# Editing a nanobody against a DUF4240 protein

The target was a DUF4240 domain-containing protein from Bacteroidota, possibly just one domain of it: MKWYAVRRLVRDRFGKRPDLNAILYLIGINELGMIKDSFEKEEKEDLMHIAICRLFSQDGYFEYQGRDDEGWPHYTTIKPFPKSNLKEQEELIKKRVVQYFEDERLIGE

The starting binder was this nanobody: QVQLVESGGGLVQAGGSLRLSCAASGSPLSTFYTGWYRQAPGKQRELVAAITSSGRTLYADSVKGRFTLSRDNAKNTVYLQMNSLKPEDTAVYYCNVQDWDQYWGQGTQVTVSS

Folding the sequences together gives this model.
């Protein structure tokens, strides 16, 4: 189960078992590429959104547009997601998270 | 569910100004990445400007310095102030919320005559 390998890696680095939102937040921080002591609530929402855009840009749902003057990445909407319930959405996101960690060589392929 | 209604479009002479509004219902725009897109006949839809949940903005190079995007959280509305309009700005302008379900308004026509 590659999903549990991702969770184990994050647990081993950060000392507690993460939920999906925590992993999306960490991916967003990785994509942002800057070090801050903390992020405001709205910034955390933006980081999780950046993670979703990054994860689904490979499938053509979003296209990277570059960074704003503060260094934050932006994406444009290309096509809508297929209709899905929350469980289906979560499973799709988990698959892309696994792919992201594999592409970044953080877990085995 | 989010519903988006654009308004403020119209006919204006080159060099003029318009202010577009995108009023939202259902959920606060402050929790979403919100953008203005435009589409001219025969062209692909393109991003014009966007504002993040935290209030950060991005502009297309073609509109930087002429267009300003802002958000009024109390009215749950984003505004696109368009100054120094050019015939090339003629398009249907759409408001979009980037969410899993992707919410779009029906669009508002902007026509800039020379």
């Amino acid at each position: 189960m590659k999903w549990y390998a991702v969770r184990r890696l994050v647990r081993d680095r950060f000392g507690k078992r993460p939920d999906l939102n925590a992993i999306l937040y960490l991916i967003g921080i990785n994509e942002l590429g800057m070090i801050k002591d903390s992020f405001e609530k709205e910034e955390k929402e933006d980081l999780m959104h950046i993670a979703i855009c990054r994860l689904f840009s490979q499938d053509g749902y979003f296209e990277y547009q570059g960074r704003d003057d503060e260094g934050w990445p932006h994406y444009t909407t290309i096509k809508p997601f297929p209709k899905s319930n929350l469980k289906e959405q979560e499973e799709l996101i988990k698959k892309r998270v696994v792919q992201y960690f594999e592409d970044e060589r953080l877990i085995g392929e | 569910q989010v519903q988006l209604v654009e308004s403020g479009g119209g006919l204006v002479q080159a060099g003029g100004s318009l202010r577009l509004s995108c009023a939202a219902s259902g959920s606060p725009l402050s929790t979403f990445y919100t953008g203005w897109y435009r589409q001219a006949p025969g062209k692909q839809r393109e991003l014009v400007a966007a504002i993040t949940s935290s209030g950060r903005t991005l502009y297309a190079d073609s509109v930087k310095g002429r267009f300003t995007l802002s958000r009024d959280n109390a009215k749950n509305t984003v505004y696109l102030q368009m100054n120094s309009l050019k015939p090339e700005d003629t398009a249907v302008y759409y408001c979009n919320v980037q969410d899993w379900d992707q919410y779009w308004g029906q669009g508002t026509q902007v026509t800039v005559s020379s």

The site spanned an acidic helix bearing the target's Glu42, Glu43 and Asp46, strands bearing His74 and Thr77, and a hydrophobic patch around Phe56, Phe81 and Ile93. Numbering is sequential along each chain, not an antibody scheme.

All structures and binding effects came from computer models, not measurements. Each mutant was compared with the parent sequence, meaning the best design up to then. Every edit was to the binder.

## 1. Tyr33 and Leu58

We began with tyrosine 33 to phenylalanine in CDR1 and leucine 58 to alanine in CDR2. The mutant was predicted to bind far more weakly and had no reliable pose. Both original residues had rested against the target's His74, with Tyr33 also hydrogen-bonding to it. Losing the hydroxyl, the leucine's bulk or both may have mattered.

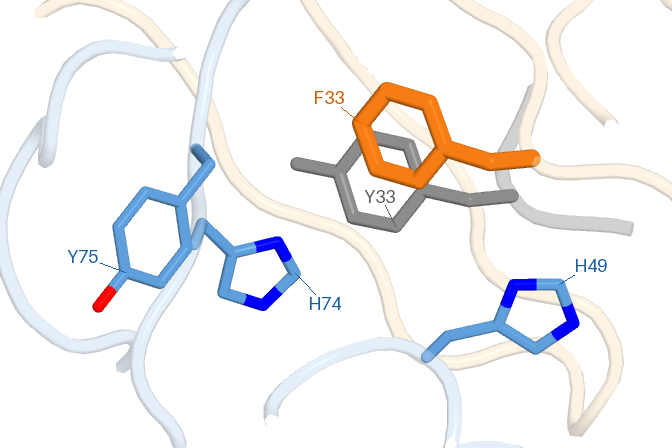
Tyrosine 33 to phenylalanine, with the old side chain gray, the new one orange, and target His49, His74 and Tyr75 blue. Only one of the repeated predictions is pictured each time, with dashes for its possible hydrogen bonds; only those that persist from model to model count as bonds in the text.

## 2. Tyr33 and Arg56

Tyrosine 33 to methionine came with arginine 56 to glutamate in CDR2. Together they were predicted to destabilize the complex severely, leaving its geometry uncertain. Arg56 had formed salt bridges with the target's Glu43 and Glu70, which would probably repel a glutamate. The loss of Tyr33's ring may also have contributed.

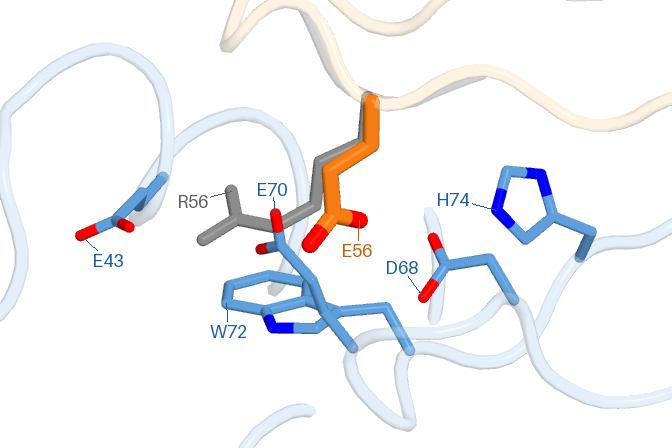
Arginine 56 to glutamate, overlaid on the earlier pose near target Glu43, Glu70 and Trp72.

## 3. Ser54

With serine 54 to tyrosine, in CDR2, the modelled interaction got much weaker. No convincing placement emerged. The serine had nestled against the target's Glu42 and Glu43, hydrogen-bonding to Asp46 through both backbone and side chain. That niche probably lacked room for a ring.

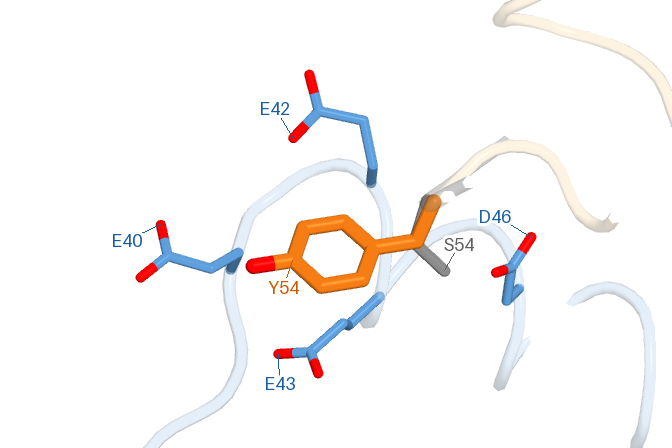
Serine 54 to tyrosine beside target Glu42, Glu43 and Asp46.

## 4. Arg56 and Gln102

Arginine 56 to tyrosine, paired with glutamine 102 to phenylalanine in CDR3, made the nanobody far less likely to bind, by the model. Its position became uncertain. Tyrosine could not supply the arginine's salt bridges, nor phenylalanine the glutamine's hydrogen bond to the target's Thr77.

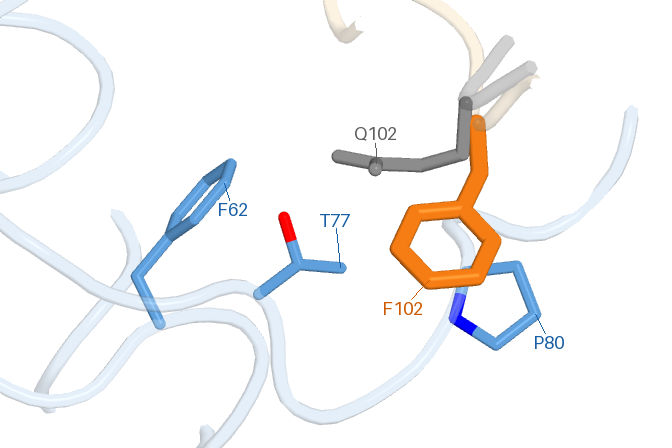
Glutamine 102 to phenylalanine, overlaid on the earlier pose near target Phe62, Thr77 and Pro80.

## 5. Arg56

Arginine 56 to glutamine, alone, was predicted to impair binding severely, and the model found no dependable pose. Glutamine is polar but shorter and neutral. This suggested that the arginine's charge and reach, which let it pair with the target's Glu43 and Glu70 while lying against Trp72, outweighed any repulsion from the target's nearby Lys36.

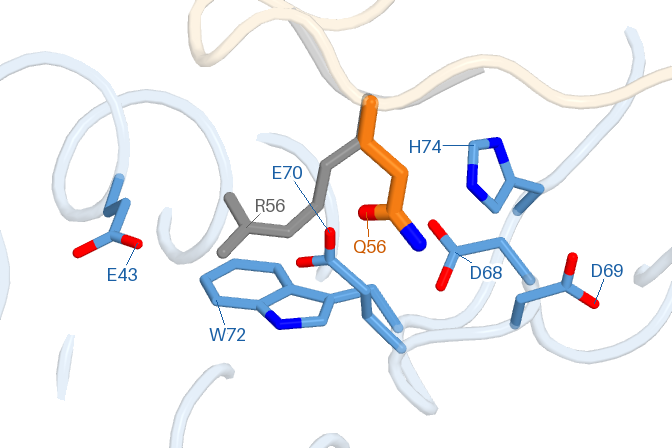
Glutamine in place of arginine 56, overlaid on the earlier pose near target Glu43, Glu70 and Trp72.

## 6. Thr31

Changing threonine 31 to isoleucine in CDR1 was predicted to destabilize the complex. Both side chains only grazed the target's Glu45, so the contacts did not explain the decline.

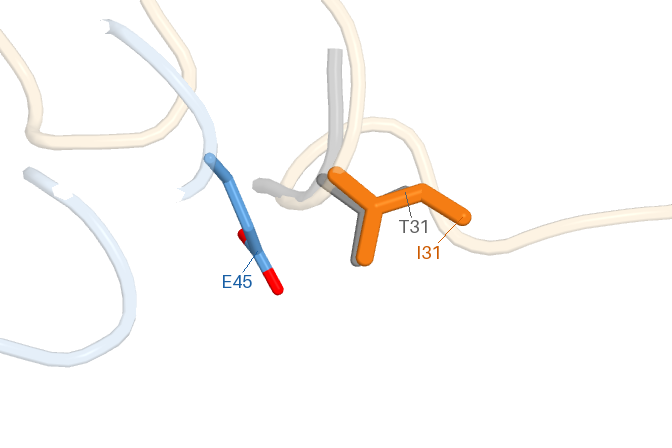
Threonine 31 to isoleucine near target Glu45.

## 7. Leu58

Leucine 58 to proline was predicted to bind far more weakly, with no trustworthy pose. Leucine had covered the target's Asp68 and His74. Proline, like the earlier alanine, offered less reach, and it may also have distorted the binder's backbone.

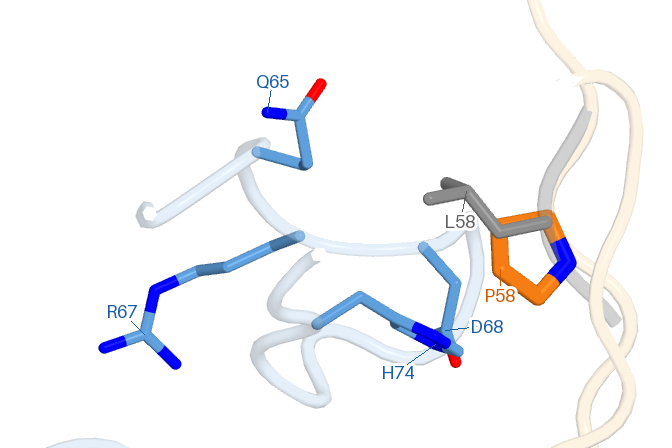
Leucine 58 to proline, overlaid on the earlier pose near target Asp68 and His74.

## 8. Thr34

Threonine 34 to isoleucine, in CDR1, was predicted to improve binding, and this mutant became the parent sequence. Neither residue made lasting contact with the target. Elsewhere, Ser53 traded its hydrogen bond to the target's Glu45 for bonds to Asp46 and the Glu42 backbone, and Leu58 reached the target's Gln65. The effect was presumably indirect, perhaps through better packing inside the nanobody.

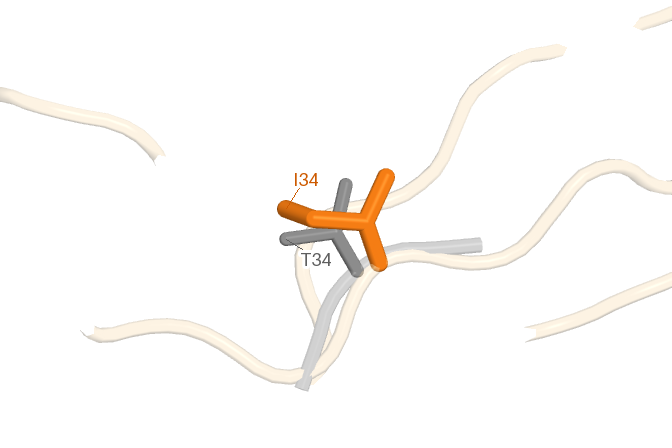
Threonine 34 to isoleucine, with no target residue close enough to show.

## 9. Ser53 and Trp100

Next came serine 53 to isoleucine in CDR2 and tryptophan 100 to isoleucine in CDR3. The modelled interaction got stronger, and both edits were carried forward.

Ile53 gave up side-chain hydrogen bonds but kept its backbone bond to the target's Asp46 and lay against Glu42, Glu45 and Asp46. Even acidic residues have carbon stems that a hydrophobic neighbor can cover. Ile100 retained the target's Phe81, Gln89 and Ile93 and exchanged Phe56 for Ile52, while the binder's Asp101 gained a hydrogen bond to Gln89. Either edit could have driven the gain.

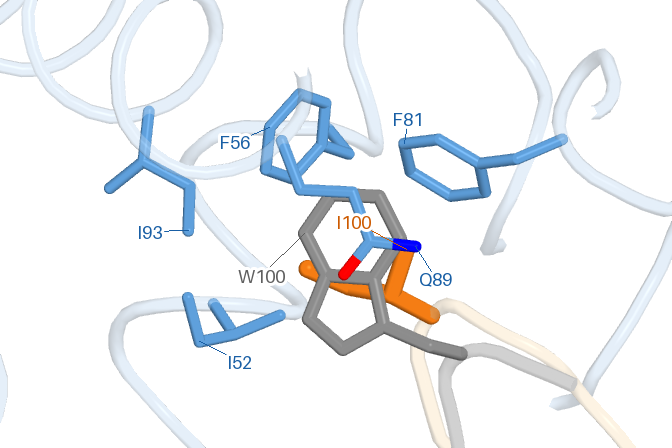
Tryptophan 100 to isoleucine among target Ile52, Phe56, Phe81, Gln89 and Ile93.

## 10. Ser54 and Asn96

Serine 54 to lysine and asparagine 96 to histidine, the latter in CDR3, were predicted to impair binding greatly. The pose was unresolved. Lysine might seem suited to an acidic helix, but it may have been too long for the serine's niche. Histidine could also have disturbed the asparagine's hydrogen bond to the target's Thr77.

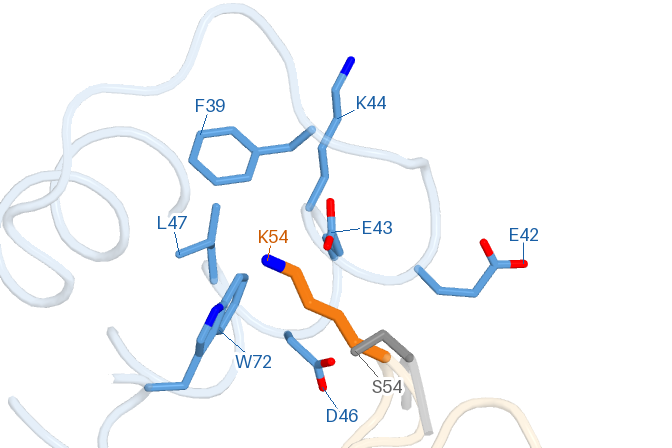
Serine 54 to lysine, overlaid on the earlier pose near target Glu42, Glu43 and Asp46.

## 11. Arg56 and Asp101

This mutant combined arginine 56 to threonine with aspartate 101 to asparagine in CDR3. By the model it was much less likely to bind, and it could not be placed reliably. Asparagine could in principle still bond to the target's Gln89, so the missing salt bridges at position 56 seemed the likelier cause.

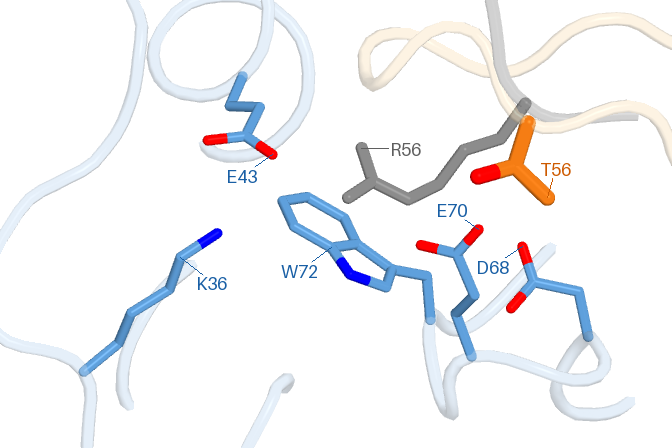
Arginine 56 to threonine, overlaid on the earlier pose near target Lys36, Glu43 and Glu70.

## 12. Ser54 and Leu58

Serine 54 to threonine plus leucine 58 to tryptophan was predicted to destabilize the complex greatly. Yet Thr54 kept all the serine's contacts, and Trp58 added the target's Gln65 to Asp68 and His74. The contacts offered little explanation, though the extra bulk may have strained the fit.

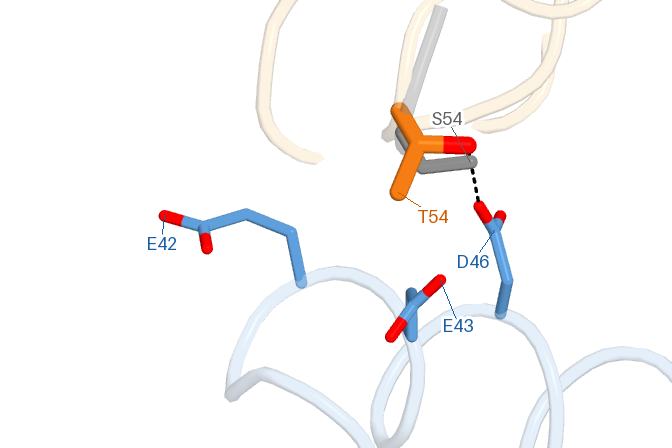
Serine 54 to threonine beside target Glu42, Glu43 and Asp46.

## 13. Ile53 and Arg56

After isoleucine 53 to threonine and arginine 56 to asparagine, the modelled interaction got far weaker, and no clear pose remained. Threonine offered less hydrophobic surface to the target's helix, while short, neutral asparagine could not form salt bridges with its glutamates.

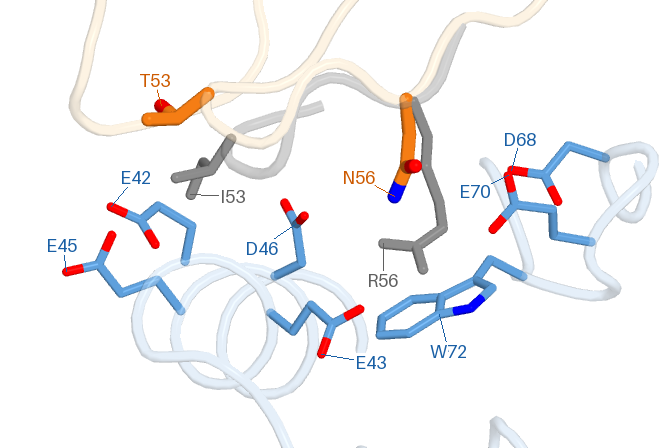
Isoleucine 53 to threonine and arginine 56 to asparagine, overlaid on the earlier pose near target Glu43, Asp46 and Glu70.

## 14. Thr52 and Asp99

With threonine 52 to serine in CDR2 and aspartate 99 to glycine in CDR3, the nanobody was predicted to bind more tightly. This mutant became the parent sequence.

Ser52 preserved the hydrogen bond to the target's Asp46. Asp99 had only brushed the target's Phe62, and Gly99 sat loosely near that residue, His49 and Phe81. The binder's Tyr37 also settled against the target's Thr77, although framework Leu47 left Thr76. Shedding a methyl group and a charge may have eased the fit, but the two effects were not separated.

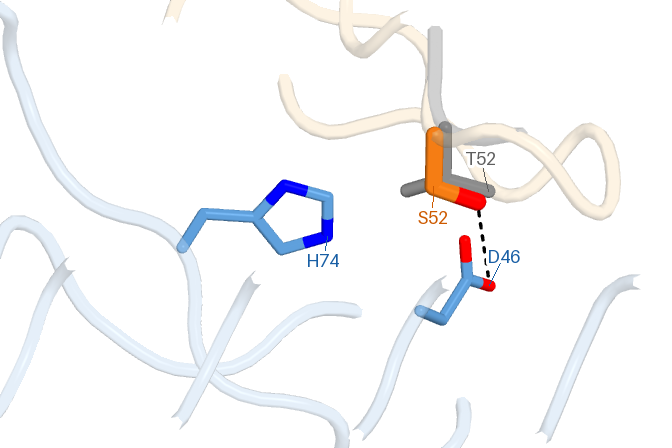
Threonine 52 to serine near target Asp46 and His74.

## 15. Ile53 and Arg56

Isoleucine 53 to tyrosine with arginine 56 to serine was predicted to bind much more weakly. Tyr53 spread farther along the target's helix, reaching His49. Ser56, however, made only a hydrogen bond to the target's Glu70, losing both salt bridges and the contact with Trp72. Those losses probably dominated.

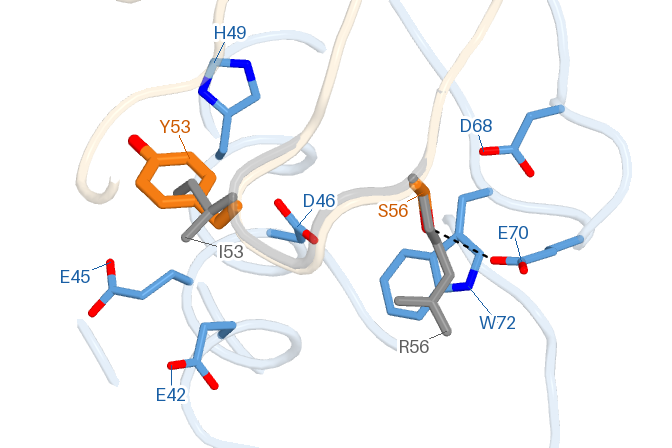
Isoleucine 53 to tyrosine and arginine 56 to serine near target Glu45, His49, Glu70 and Trp72.

## 16. Tyr33 and Ile53

Tyrosine 33 to leucine and isoleucine 53 to asparagine left the nanobody far less likely to bind, by the model, with its placement in doubt. In the parent sequence, Tyr33 now lay against the target's Asp46 and His49, and Ile53 against Glu42 and Glu45. Both edits may have loosened the hold on that helix.

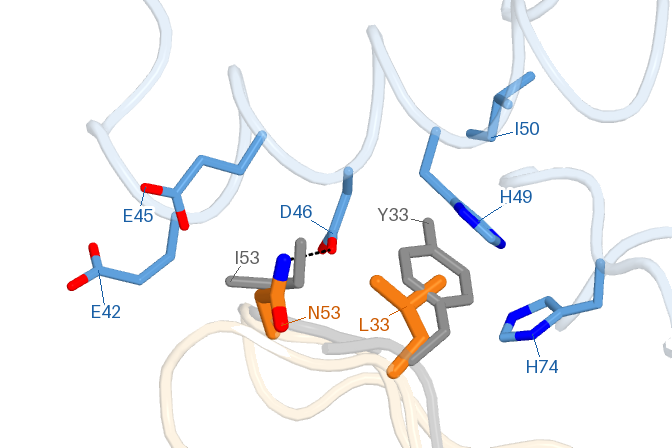
Tyrosine 33 to leucine and isoleucine 53 to asparagine near target Glu42, Glu45, Asp46 and His49.

## 17. Ser52 and Asn96

Serine 52 to alanine, together with asparagine 96 to lysine, was predicted to impair binding sharply. Lacking a hydroxyl, Ala52 lost the hydrogen bond to the target's Asp46. Lys96 bonded to the target's Thr76 and the Thr77 backbone, while the binder's Tyr37 lost its packing against both. The new bonds apparently did not compensate.

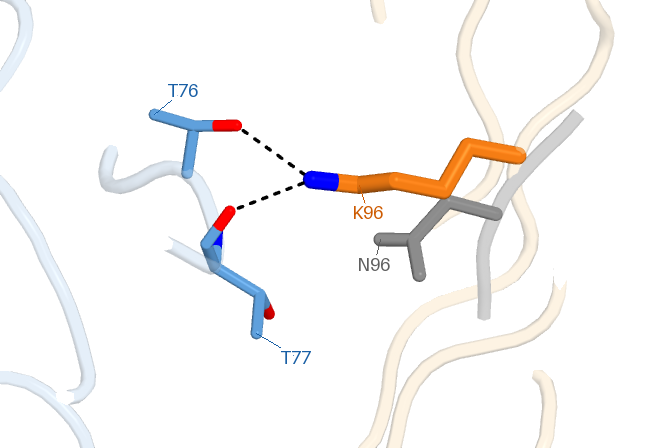
Asparagine 96 to lysine beside target Thr76 and Thr77.

## 18. Ile53 and Ile100

With isoleucine 53 to alanine and isoleucine 100 to tryptophan, the modelled interaction got weaker. Ala53 kept only its backbone bond to the target's Asp46. Trp100 gained the target's Leu92 and a hydrogen bond to Gln89 but lost Ile52, and the binder's Asp101 let go of Gln89. This echoed mutant 9 in favoring the isoleucine pair, again without separating them.

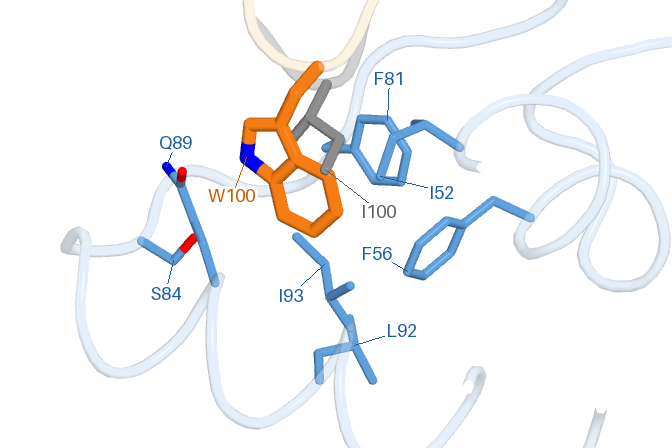
Isoleucine 100 to tryptophan among target Ile52, Phe56, Phe81, Gln89 and Leu92.

## 19. Ile53 and Arg56

Isoleucine 53 to asparagine and arginine 56 to tryptophan were predicted to destabilize the complex severely, and no credible pose was found. Asparagine probably covered the target's helix less well, and tryptophan supplied bulk without the charge to pair with its Glu43 and Glu70.

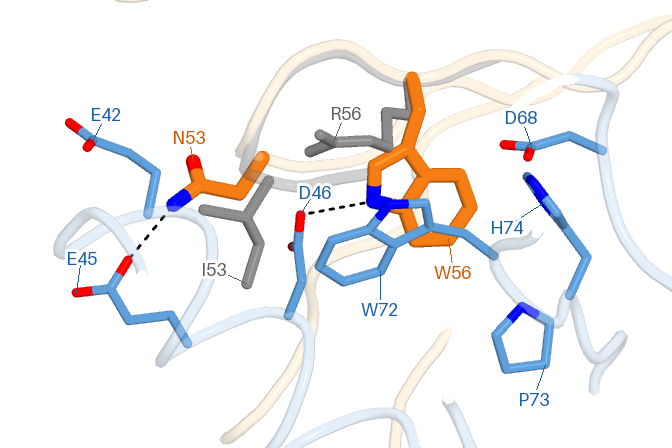
Isoleucine 53 to asparagine and arginine 56 to tryptophan near target Glu42, Asp46 and Trp72.

## What the predictions favored

The best design was mutant 14: QVQLVESGGGLVQAGGSLRLSCAASGSPLSTFYIGWYRQAPGKQRELVAAISISGRTLYADSVKGRFTLSRDNAKNTVYLQMNSLKPEDTAVYYCNVQGIDQYWGQGTQVTVSS

It carried five edits: threonine 34 to isoleucine, threonine 52 to serine, serine 53 to isoleucine, aspartate 99 to glycine and tryptophan 100 to isoleucine. It was predicted to bind far more tightly than the starting nanobody, with a confidently modelled interface.

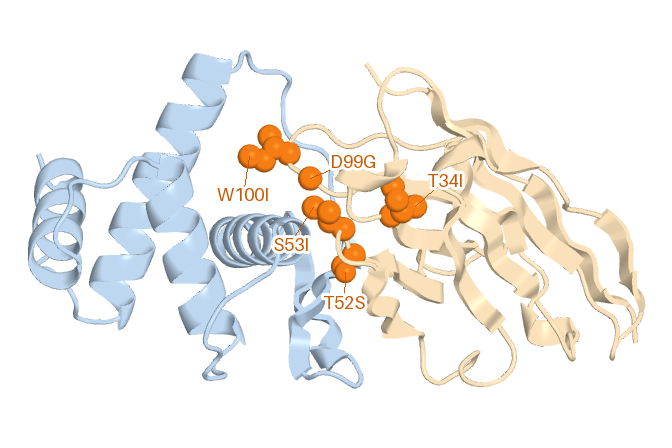
The final complex, with the target pale blue, the binder pale orange and the side chains that differ from the start as orange spheres.

Against the target's acidic face, the predictions favored small hydroxyl side chains at binder positions 52 and 54 to bond with Asp46, and arginine at 56 to bridge Glu43 and Glu70. They favored isoleucine at 53, along the helix, together with isoleucine at 100, in the hydrophobic patch. Away from close contact, they preferred isoleucine at 34 and, alongside Ser52, glycine at 99.

The rest of the modelled interface relied on the binder's Tyr33 and Gln98 at the target's His49, Leu58 at His74, and Tyr37 and Asn96 at Thr77. The predictions argued most clearly against replacing Arg56, putting a bulky residue at 54 or placing proline at 58, and less strongly against isoleucine at 31. Replacing Tyr33 or Asn96 also looked unfavorable, though those edits were never tried alone.